# Fitting a helical minibinder to a sugar epimerase

An oily protein surface bordered by arginines and loops poses a double chemical problem. Nonpolar side chains have to fit together closely enough to exclude water, while any polar group buried along the way needs a partner to replace the water it loses. Such a site is found on our target, a nucleoside-diphosphate sugar epimerase from Actinomycetes.

Target sequence: MSRVIIAGASGLIGSSLVTALKDRGDEVVRLVRRGSGGESSPGAATWDPSARQLDPSVLEGADAVIVLNGASIARIPWTRSYRRTLAVSRRDPVRTVVTALHTMQGERPRLLSASAVGYYGSRPGERLTETDPAGTGFLAGLCEAWEREALSADDVTDVSLLRTASLLDQDALLRPLIPLTLAGLAGPLGPGDQVLPWITREDEVRAILHVLEAGLTGPVNLASPARTTFDELGREVADRLHRPYWLPVPAPLLRATMGRGPAEGLLLADADVRPTALEDSGFTFRHPGLGSALDAALTH

The starting binder has 78 residues and meets the target with three helices.

Starting binder: MSEREKYRKKIRKEIKKLLPELKKLKKSAKGSSKSPKKIPKVRMKLVIYILIASINDENDSSLSPEIAEIIDILLKLQ

The predicted pose of the binder on its target:
């Protein structure tokens, strides 16, 4: 039985992770903002990451603190203001937890801090492991700065960086694909051969639990081992929905209509991300292949 | 109005403009599988606007009924 502190517990990953921890008998404390309405709930502790306020006693006796906060990159357009929101919404929670970790006396929880495979940028033809450096572009720089905030706790505790791939889920990666496919408008977005790393929501949660139990430190790619191109994904979705896959959208049109940043970062990036740390430490995926993963994701 | 809200309002307006055009095309294509010359342009606009609307992470249900009606019309025009 472990005691785990979670920031960002209301999000897609966070809520599933809270449920999984409680189901296995762990004590879970969720960090909630003052005035959010959640502070009276059992298992909640208040904090204010925008003011860097977290009572370090909240972390006392915890085995881990998991920080999952961050505004969605899937909100178009990426205005200058929204780019700042993306950065601040990741920096402030992590920096607040790290500050609290530094002020503690004695034993400290280990830190598991969210990141993303956007760290790697777009690198066609490369097999990307946790030892590869950051790529280029807005998302790579965002992830690099995000990880740097978490790594400032390295002097006082173990730090894990959770480089999550695209969630294969109806509320994430499948959100645009399903209506396009049902409408008979599915087809390559851009070249179609760009490699798209993904992971199911279930395996994301299982992988985070594995990072905790196996004591993995440093960067960990949370990605399915199945190398998948956008076309392979799109065709499998179309097959399961009994709809055609035929209508290509040129990359320049995506850039012109969505903006270069979102088009490059969300749809056009090519990154063959390998789950090396997970596999080397004995993690087994429930949905390692695309077919099983889509069967599960499309039923719920 | 923020830049994001202006963008979303523009996308909503474009979707709403396309719905009467689709209804008109559905009416003229009744009993025929042959698509009018304007359907390819409408299809590409719809891909872009449905993609952008779906990508955005907000629960903006004000577009859901229009998107559902567009899907229904497109299924009947195939």
């Amino acid at each position: 039985m472990s005691r785990v502190i979670i920031a960002g517990a209301s999000g897609l990953i966070g809520s599933s992770l809270v449920t999984a921890l409680k189901d296995r008998g762990d004590e879970v404390v969720r960090l909630v903002r003052r005035g959010s309405g959640g502070e009276s709930s059992p298992g909640a502790a208040t904090w204010d990451p925008s003011a860097r306020q977290l009572d370090p006693s909240v972390l006392e006796g915890a085995d881990a603190v998991i920080v999952l906060n961050g505004a969605s990159i899937a909100r178009i357009p990426w205005t200058r203001s929204y780019r700042r929101t993306l950065a601040v919404s990741r920096r402030d929670p992590v920096r607040t937890v790290v500050t609290a970790l530094h002020t503690m006396q004695g034993e400290r929880p280990r830190l598991l801090s969210a990141s993303a495979v956007g760290y790697y940028g777009s690198r066609p033809g490369e097999r990307l492991t946790e030892t590869d450096p950051a790529g280029t572009g807005f998302l790579a720089g965002l992830c690099e700065a995000w990880e740097r905030e978490a790594l400032s706790a390295d002097d006082v505790t173990d730090v894990s960086l959770l480089r999550t791939a695209s969630l294969l889920d109806q509320d994430a990666l499948l959100r645009p694909l399903i209506p396009l496919t049902l409408a008979g408008l599915a087809g390559p977005l851009g070249p179609g051969d760009q490699v798209l790393p993904w992971i199911t929501r279930e395996d994301e949660v299982r992988a985070i639990l594995h990072v905790l139990e196996a004591g993995l430190t440093g960067p960990v790619n949370l990605a399915s081992p199945a190398r998948t191109t956008f076309d392979e994904l799109g065709r499998e979705v179309a097959d399961r929905l009994h709809r055609p896959y035929w209508l290509p959208v040129p990359a320049p049109l995506l850039r012109a209509t969505m903006g270069r940043g979102p088009a490059e970062g969300l749809l056009l990036a090519d990154a063959d991300v390998r789950p090396t740390a997970l596999e080397d430490s004995g993690f087994t995926f429930r949905h390692p292949g695309l077919g099983s993963a889509l069967d599960a994701a499309l039923t719920h | 109005m923020s830049e994001r809200e202006k963008y979303r309002k523009k996308i909503r307006k474009e979707i709403k403009k396309l719905l009467p055009e689709l209804k008109k095309l559905k009416k003229s294509a009744k009993g025929s599988s042959k698509s009018p010359k304007k359907i390819p342009k409408v299809r590409m606009k719809l891909v872009i606007y449905i993609l952008i609307a779906s990508i955005n992470d907000e629960n903006d249900s004000s577009l859901s009924p229009e998107i559902a009606e567009i899907i229904d019309i497109l299924l009947k025009l195939q």

Nothing here is measured: the structures are computer models, and the binding outcomes are predictions drawn from them. Each variant is built on the running best and compared with it, and every mutation is in the binder.

## I71→F/L74→I

Is a gain, a loss or no change predicted from I71→F/L74→I? A loss, so the starting design remains the running best.

In the binder's third helix, I71 lies against target P179, L182 and A183, and L74 against target A183 and L185. F71 gives up L182, and I74 only grazes its two partners. Both replacements are hydrophobic, which suggests that shape matters here, though their separate effects are unknown.

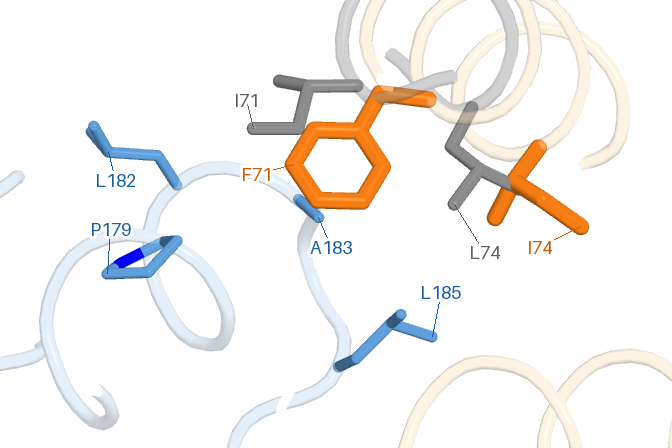
I71→F/L74→I beside target P179, L182, A183 and L185, with old side chains in gray, new ones in orange and target residues in blue. Each close-up shows one of several predicted models, with close polar atoms joined by dashes; the description keeps to bonds found in a majority of the models.

## V47→A

Will the target be bound less tightly after V47→A? No, more tightly, according to the prediction, and A47 is carried forward.

V47, in the second helix, meets target L180, L185, L247 and V249. Alanine keeps only L185, while the binder's neighbouring I48 now reaches V249. A smaller side chain may let the helix settle more comfortably against this hydrophobic patch, even though some contacts disappear.

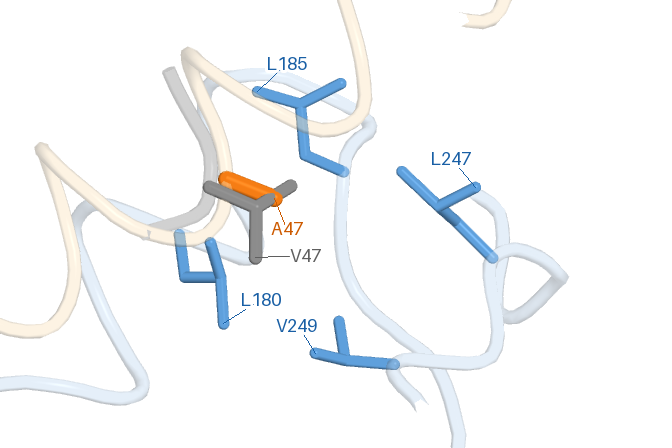
V47→A with target L180, L185, L247 and V249.

## Y7→K/L46→M

Would Y7→K/L46→M make the binder better? Probably not; it looks far worse in the model, and both mutations are dropped.

Y7, in the first helix, rests against target I76 and P77 and hydrogen-bonds to the backbone of target T257. Lysine has neither the flat ring nor the hydroxyl, and finds no lasting partner. Position 46 just brushes target L185 as either leucine or methionine. The contacts point toward the missing tyrosine, but neither mutation is tested alone.

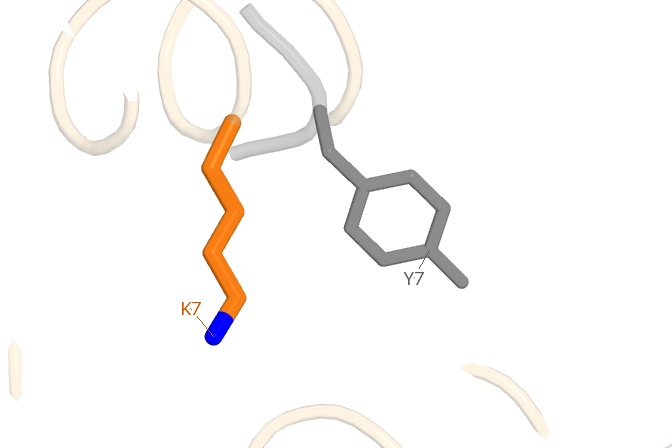
Y7→K, with the old binder overlaid on the new pose and no target residue near enough to draw.

## N56→H/E58→D

Does N56→H/E58→D make this binder stickier to the target? No, it is predicted to be less sticky, and the running best stands.

In the second helix, N56 touches target I76 and hydrogen-bonds to its backbone. Histidine loses that bond and only skims the nearby loop. D58 preserves the salt bridge that E58 makes with target R75, but the shorter side chain no longer lies against the arginine. Either change could contribute.

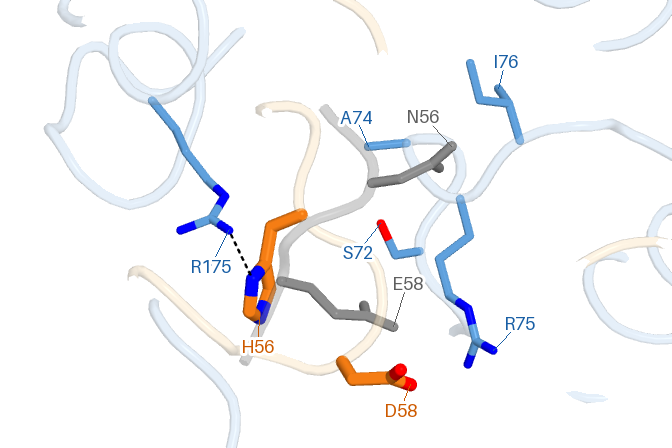
N56→H/E58→D with target S72, A74, R75, I76 and R175.

## K6→Q/E58→M

How is the thermodynamic favourability of binding affected by K6→Q/E58→M? It is predicted to go up, and both mutations join the running best.

Position 6, in the first helix, has no consistent partner before or after. M58 gives up the salt bridge to target R75 without finding a stable replacement, and a hydrogen bond with target R175 passes from the binder's D57 to its I55. These contacts do not explain the gain, and neither mutation can be credited alone.

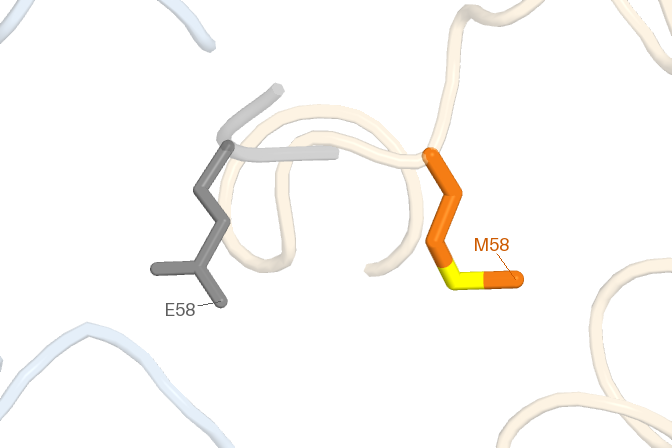
E58→M, shown with the old binder superimposed on the new pose and no target residue within drawing range.

## I52→E/I71→A

Should we expect a gain, a loss or no change from I52→E/I71→A? A large predicted loss, so the pair is discarded.

The binder's I52 sits against target T257 and M258, and its I71 against target L182 and A183. The variant cannot be placed reliably on the target, so its new contacts are unknown. Putting a charge into one largely nonpolar contact while trimming another could plausibly loosen both helices.

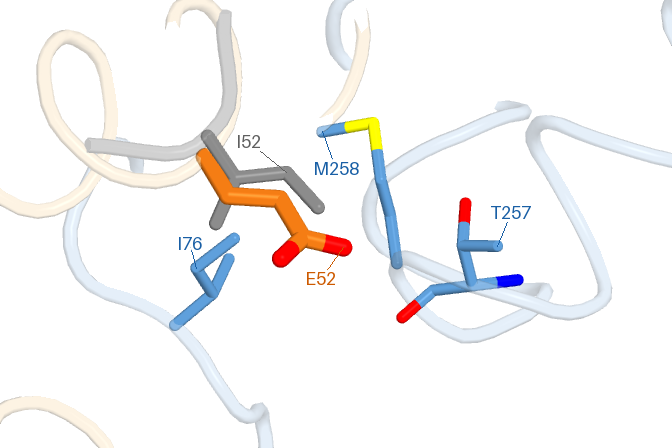
I52→E with target I76, T257 and M258.

## R4→Y

Is the target expected to be bound less tightly after R4→Y? Yes, less tightly, and R4 stays for the next variant.

R4, in the first helix, lies against target R75, bringing two positive charges together. Tyrosine removes that pairing and still touches R75, which sounds favourable. The contacts leave the loss unexplained, but evidently removing the like charge is not enough.

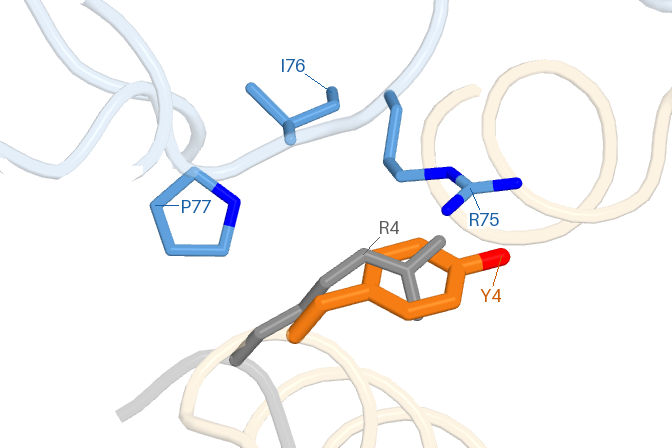
R4→Y with target R75, I76 and P77.

## N56→A

Would N56→A improve the binder? Probably not; its predicted binding looks worse, so N56 is retained.

Alanine has no amide with which to hydrogen-bond to the backbone of target I76, and it falls out of contact with the target. The binder's M58 picks up target A74 and A172, without making up the difference. This single mutation supports the inference that N56 helps secure the target's loop.

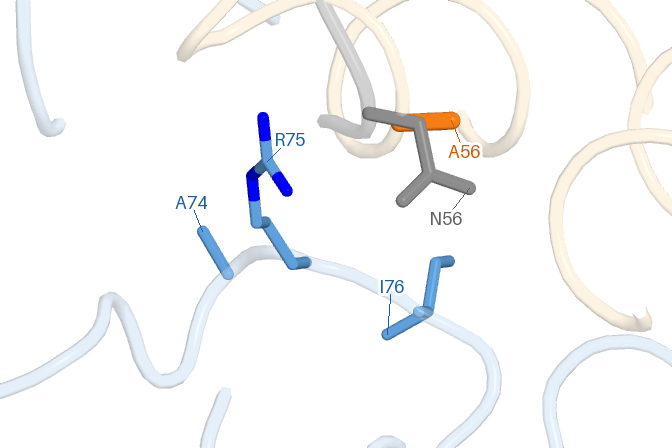
N56→A with target A74, R75 and I76.

## D57→W

Does D57→W make the binder stickier? No, less sticky in the prediction, and it is set aside.

D57, in the second helix, lies against target R175. With tryptophan, the link is a backbone hydrogen bond, and the binder's I55 loses its own bond to that arginine. The large ring gains no close nonpolar partner, so it may be poorly suited to this polar edge.

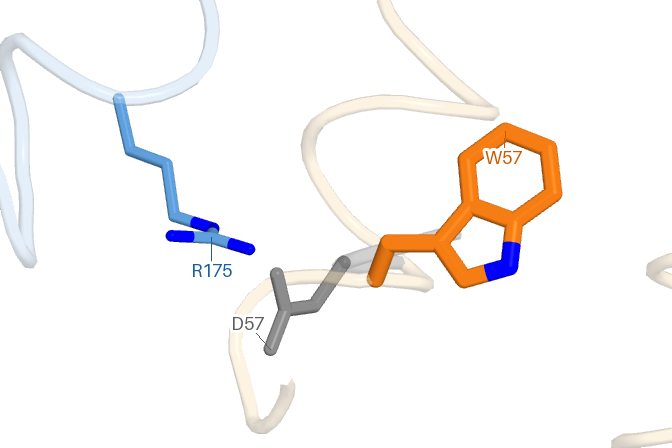
D57→W with target R175.

## L74→Y

What does L74→Y do to the favourability of binding? It is predicted to be essentially unaffected, and L74 stays.

The binder's leucine touches target A183 and L185, whereas tyrosine keeps only L185. Contacts also shift around target R175, and the binder's M58 reaches target A74 and A172. The position seems able to accommodate this ring without profiting from it.

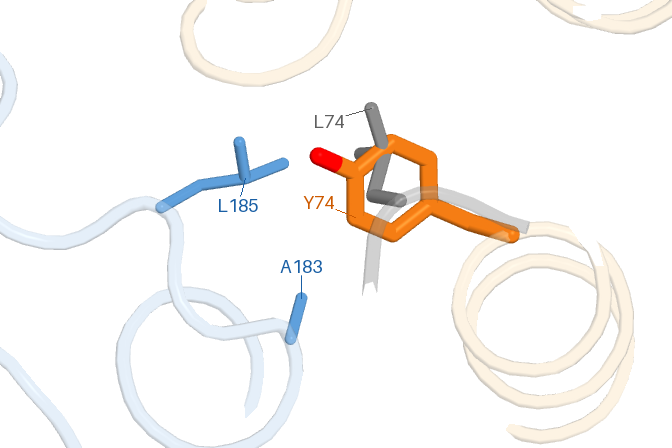
L74→Y near target A183 and L185, with the old binder overlaid on the new pose.

## D57→Q

Gain, loss or no change from D57→Q? No appreciable change is predicted, so the running best keeps D57.

Glutamine lies against target R175 much as aspartate does. It is polar but neutral, which suggests that a negative charge is not essential at this binder position. Taken with the tryptophan variant, this favours a polar side chain of modest size.

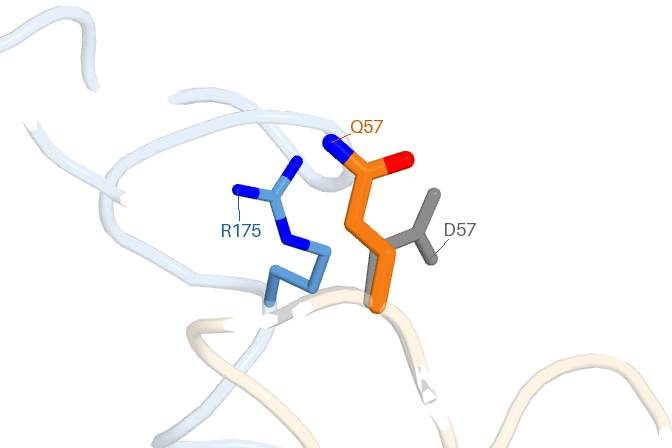
D57→Q with target R175.

## I71→V

Will the target be held less tightly after I71→V? No, about equally tightly in the model, and I71 is kept.

Valine is one carbon shorter than isoleucine and similarly branched. It retains target A183 but no longer reaches target L182. That contact appears dispensable when the binder still offers a compact hydrophobic side chain here.

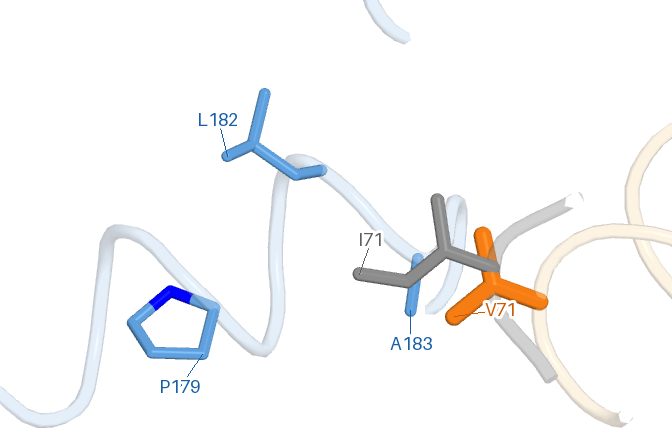
I71→V with target P179, L182 and A183.

## L74→F

Would L74→F make for a better binder? Probably not; it looks worse in the prediction and is not adopted.

Phenylalanine touches target A183 and L185, just as leucine does, while the binder's adjacent L75 loses target R243. Ring size alone cannot be the reason, since tyrosine is tolerated. The contacts do not clearly account for the difference between the two aromatics.

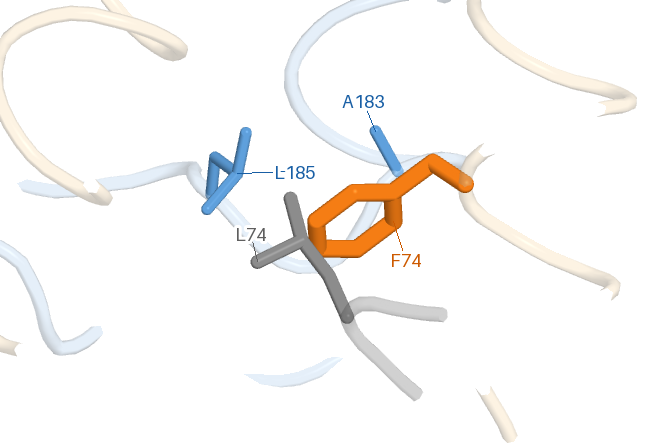
L74→F near target A183 and L185, with the old binder superimposed on the new pose.

## A47→I/I48→Y

Is the binder stickier after A47→I/I48→Y? No, it is predicted to be much less sticky, and neither mutation is kept.

The binder's A47 touches target L185, while its I48 fits against target V249, L253 and T257. With both enlarged, the model finds no trustworthy arrangement of the complex. Crowding along the second helix is a reasonable inference, although the effect cannot be assigned to either position.

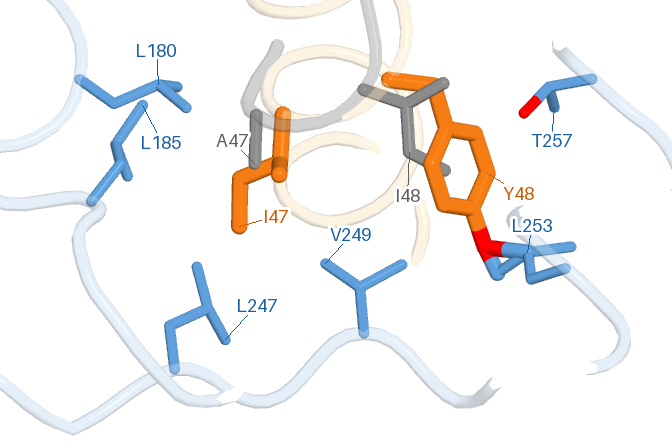
A47→I/I48→Y with target L180, L185, L247, V249, L253 and T257.

## R4→H/K45→M

How does the favourability of binding respond to R4→H/K45→M? It goes up in the prediction, and this variant becomes the running best.

H4 keeps the contact with target R75, adds target Y82 and hydrogen-bonds to the backbone of target P77. Histidine is mostly neutral, so it should also ease the charge repulsion. In the second helix, K45 has no regular partner, whereas M45 reaches hydrophobic target L253. The binder's E3 also gains a hydrogen bond to target T79. Both mutations make chemical sense, but their shares cannot be separated.

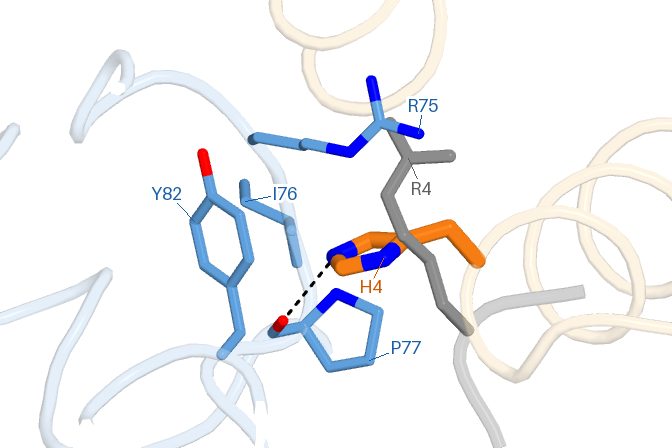
R4→H with target R75, I76, P77 and Y82.

## A47→M/M58→E

Does the model give a gain, a loss or no change for A47→M/M58→E? A loss, leaving the running best as it is.

M47 extends beyond alanine's partner, target L185, to L180, L189, L247 and V249, while the binder's L51 loses L189. E58 restores the salt bridge to target R75 but surrenders methionine's contacts with target A74, A172 and R175. Either mutation may be responsible, and a more extensive interface is evidently no guarantee of a better prediction.

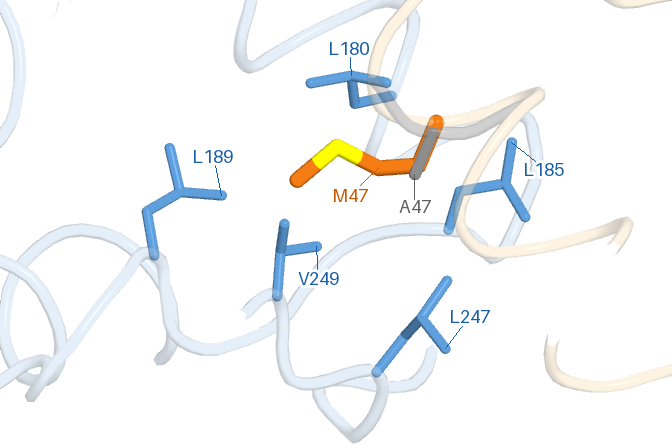
A47→M with target L180, L185, L189, L247 and V249.

## I52→Q

Will the target be bound less tightly after I52→Q? Yes, far less tightly by prediction, so I52 is retained.

Glutamine keeps isoleucine's contact with target M258 and adds a hydrogen bond to the backbone of target T257. However, the binder's M45 loses target L253, and its I48 loses target V249. The new bond probably cannot repay the cost of placing a polar amide in nonpolar surroundings, a reading consistent with the earlier variant containing E52.

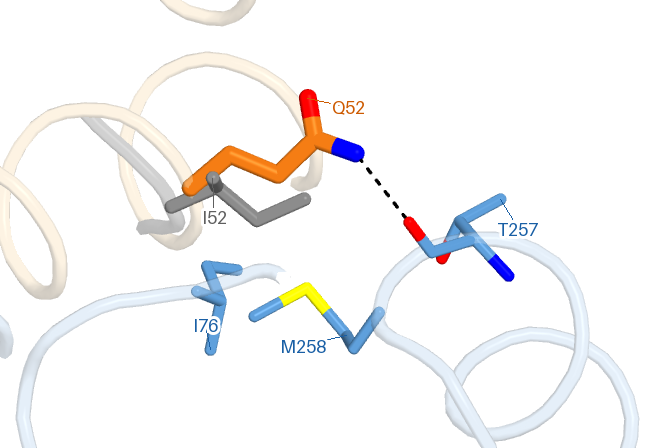
I52→Q with target I76, T257 and M258.

## The resulting design

The overall best carries R4→H/K6→Q/K45→M/V47→A/E58→M. It is predicted to bind far better than the starting design, and its interface is modelled with confidence.

Final binder: MSEHEQYRKKIRKEIKKLLPELKKLKKSAKGSSKSPKKIPKVRMMLAIYILIASINDMNDSSLSPEIAEIIDILLKLQ

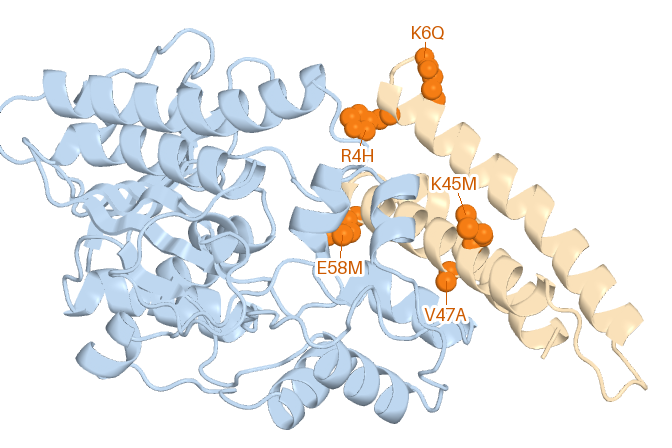
The whole final complex, with the target in pale blue, the binder in pale orange and side chains that differ from the start as orange spheres.

## What this target wants from a binder

The predictions favour a hydrophobic second helix with carefully sized side chains. Binder M44, M45 and I48 cover the patch around target L253, while L51, I52 and I55 meet target L189, M258 and P176, respectively. A small alanine at 47 and a nonpolar residue at 52 have the clearest support. Avoid polar replacements at 52 and added bulk at 47 and 48 together.

Along the target's loops, the predictions favour side chains that hydrogen-bond to backbone: binder N56 to target I76, Y7 to T257 and H4 to P77. Only N56 is tested alone, and tyrosine is a poor choice at 4. Beside target R175, binder position 57 accepts aspartate or glutamine but fares worse with tryptophan. Methionine at 58 features in the better designs, so a salt bridge to target R75 appears optional.

On the third helix, the predictions favour compact hydrophobic residues facing target A183 and its neighbours: isoleucine or valine at 71, and leucine at 74, where tyrosine is tolerated and phenylalanine is best avoided.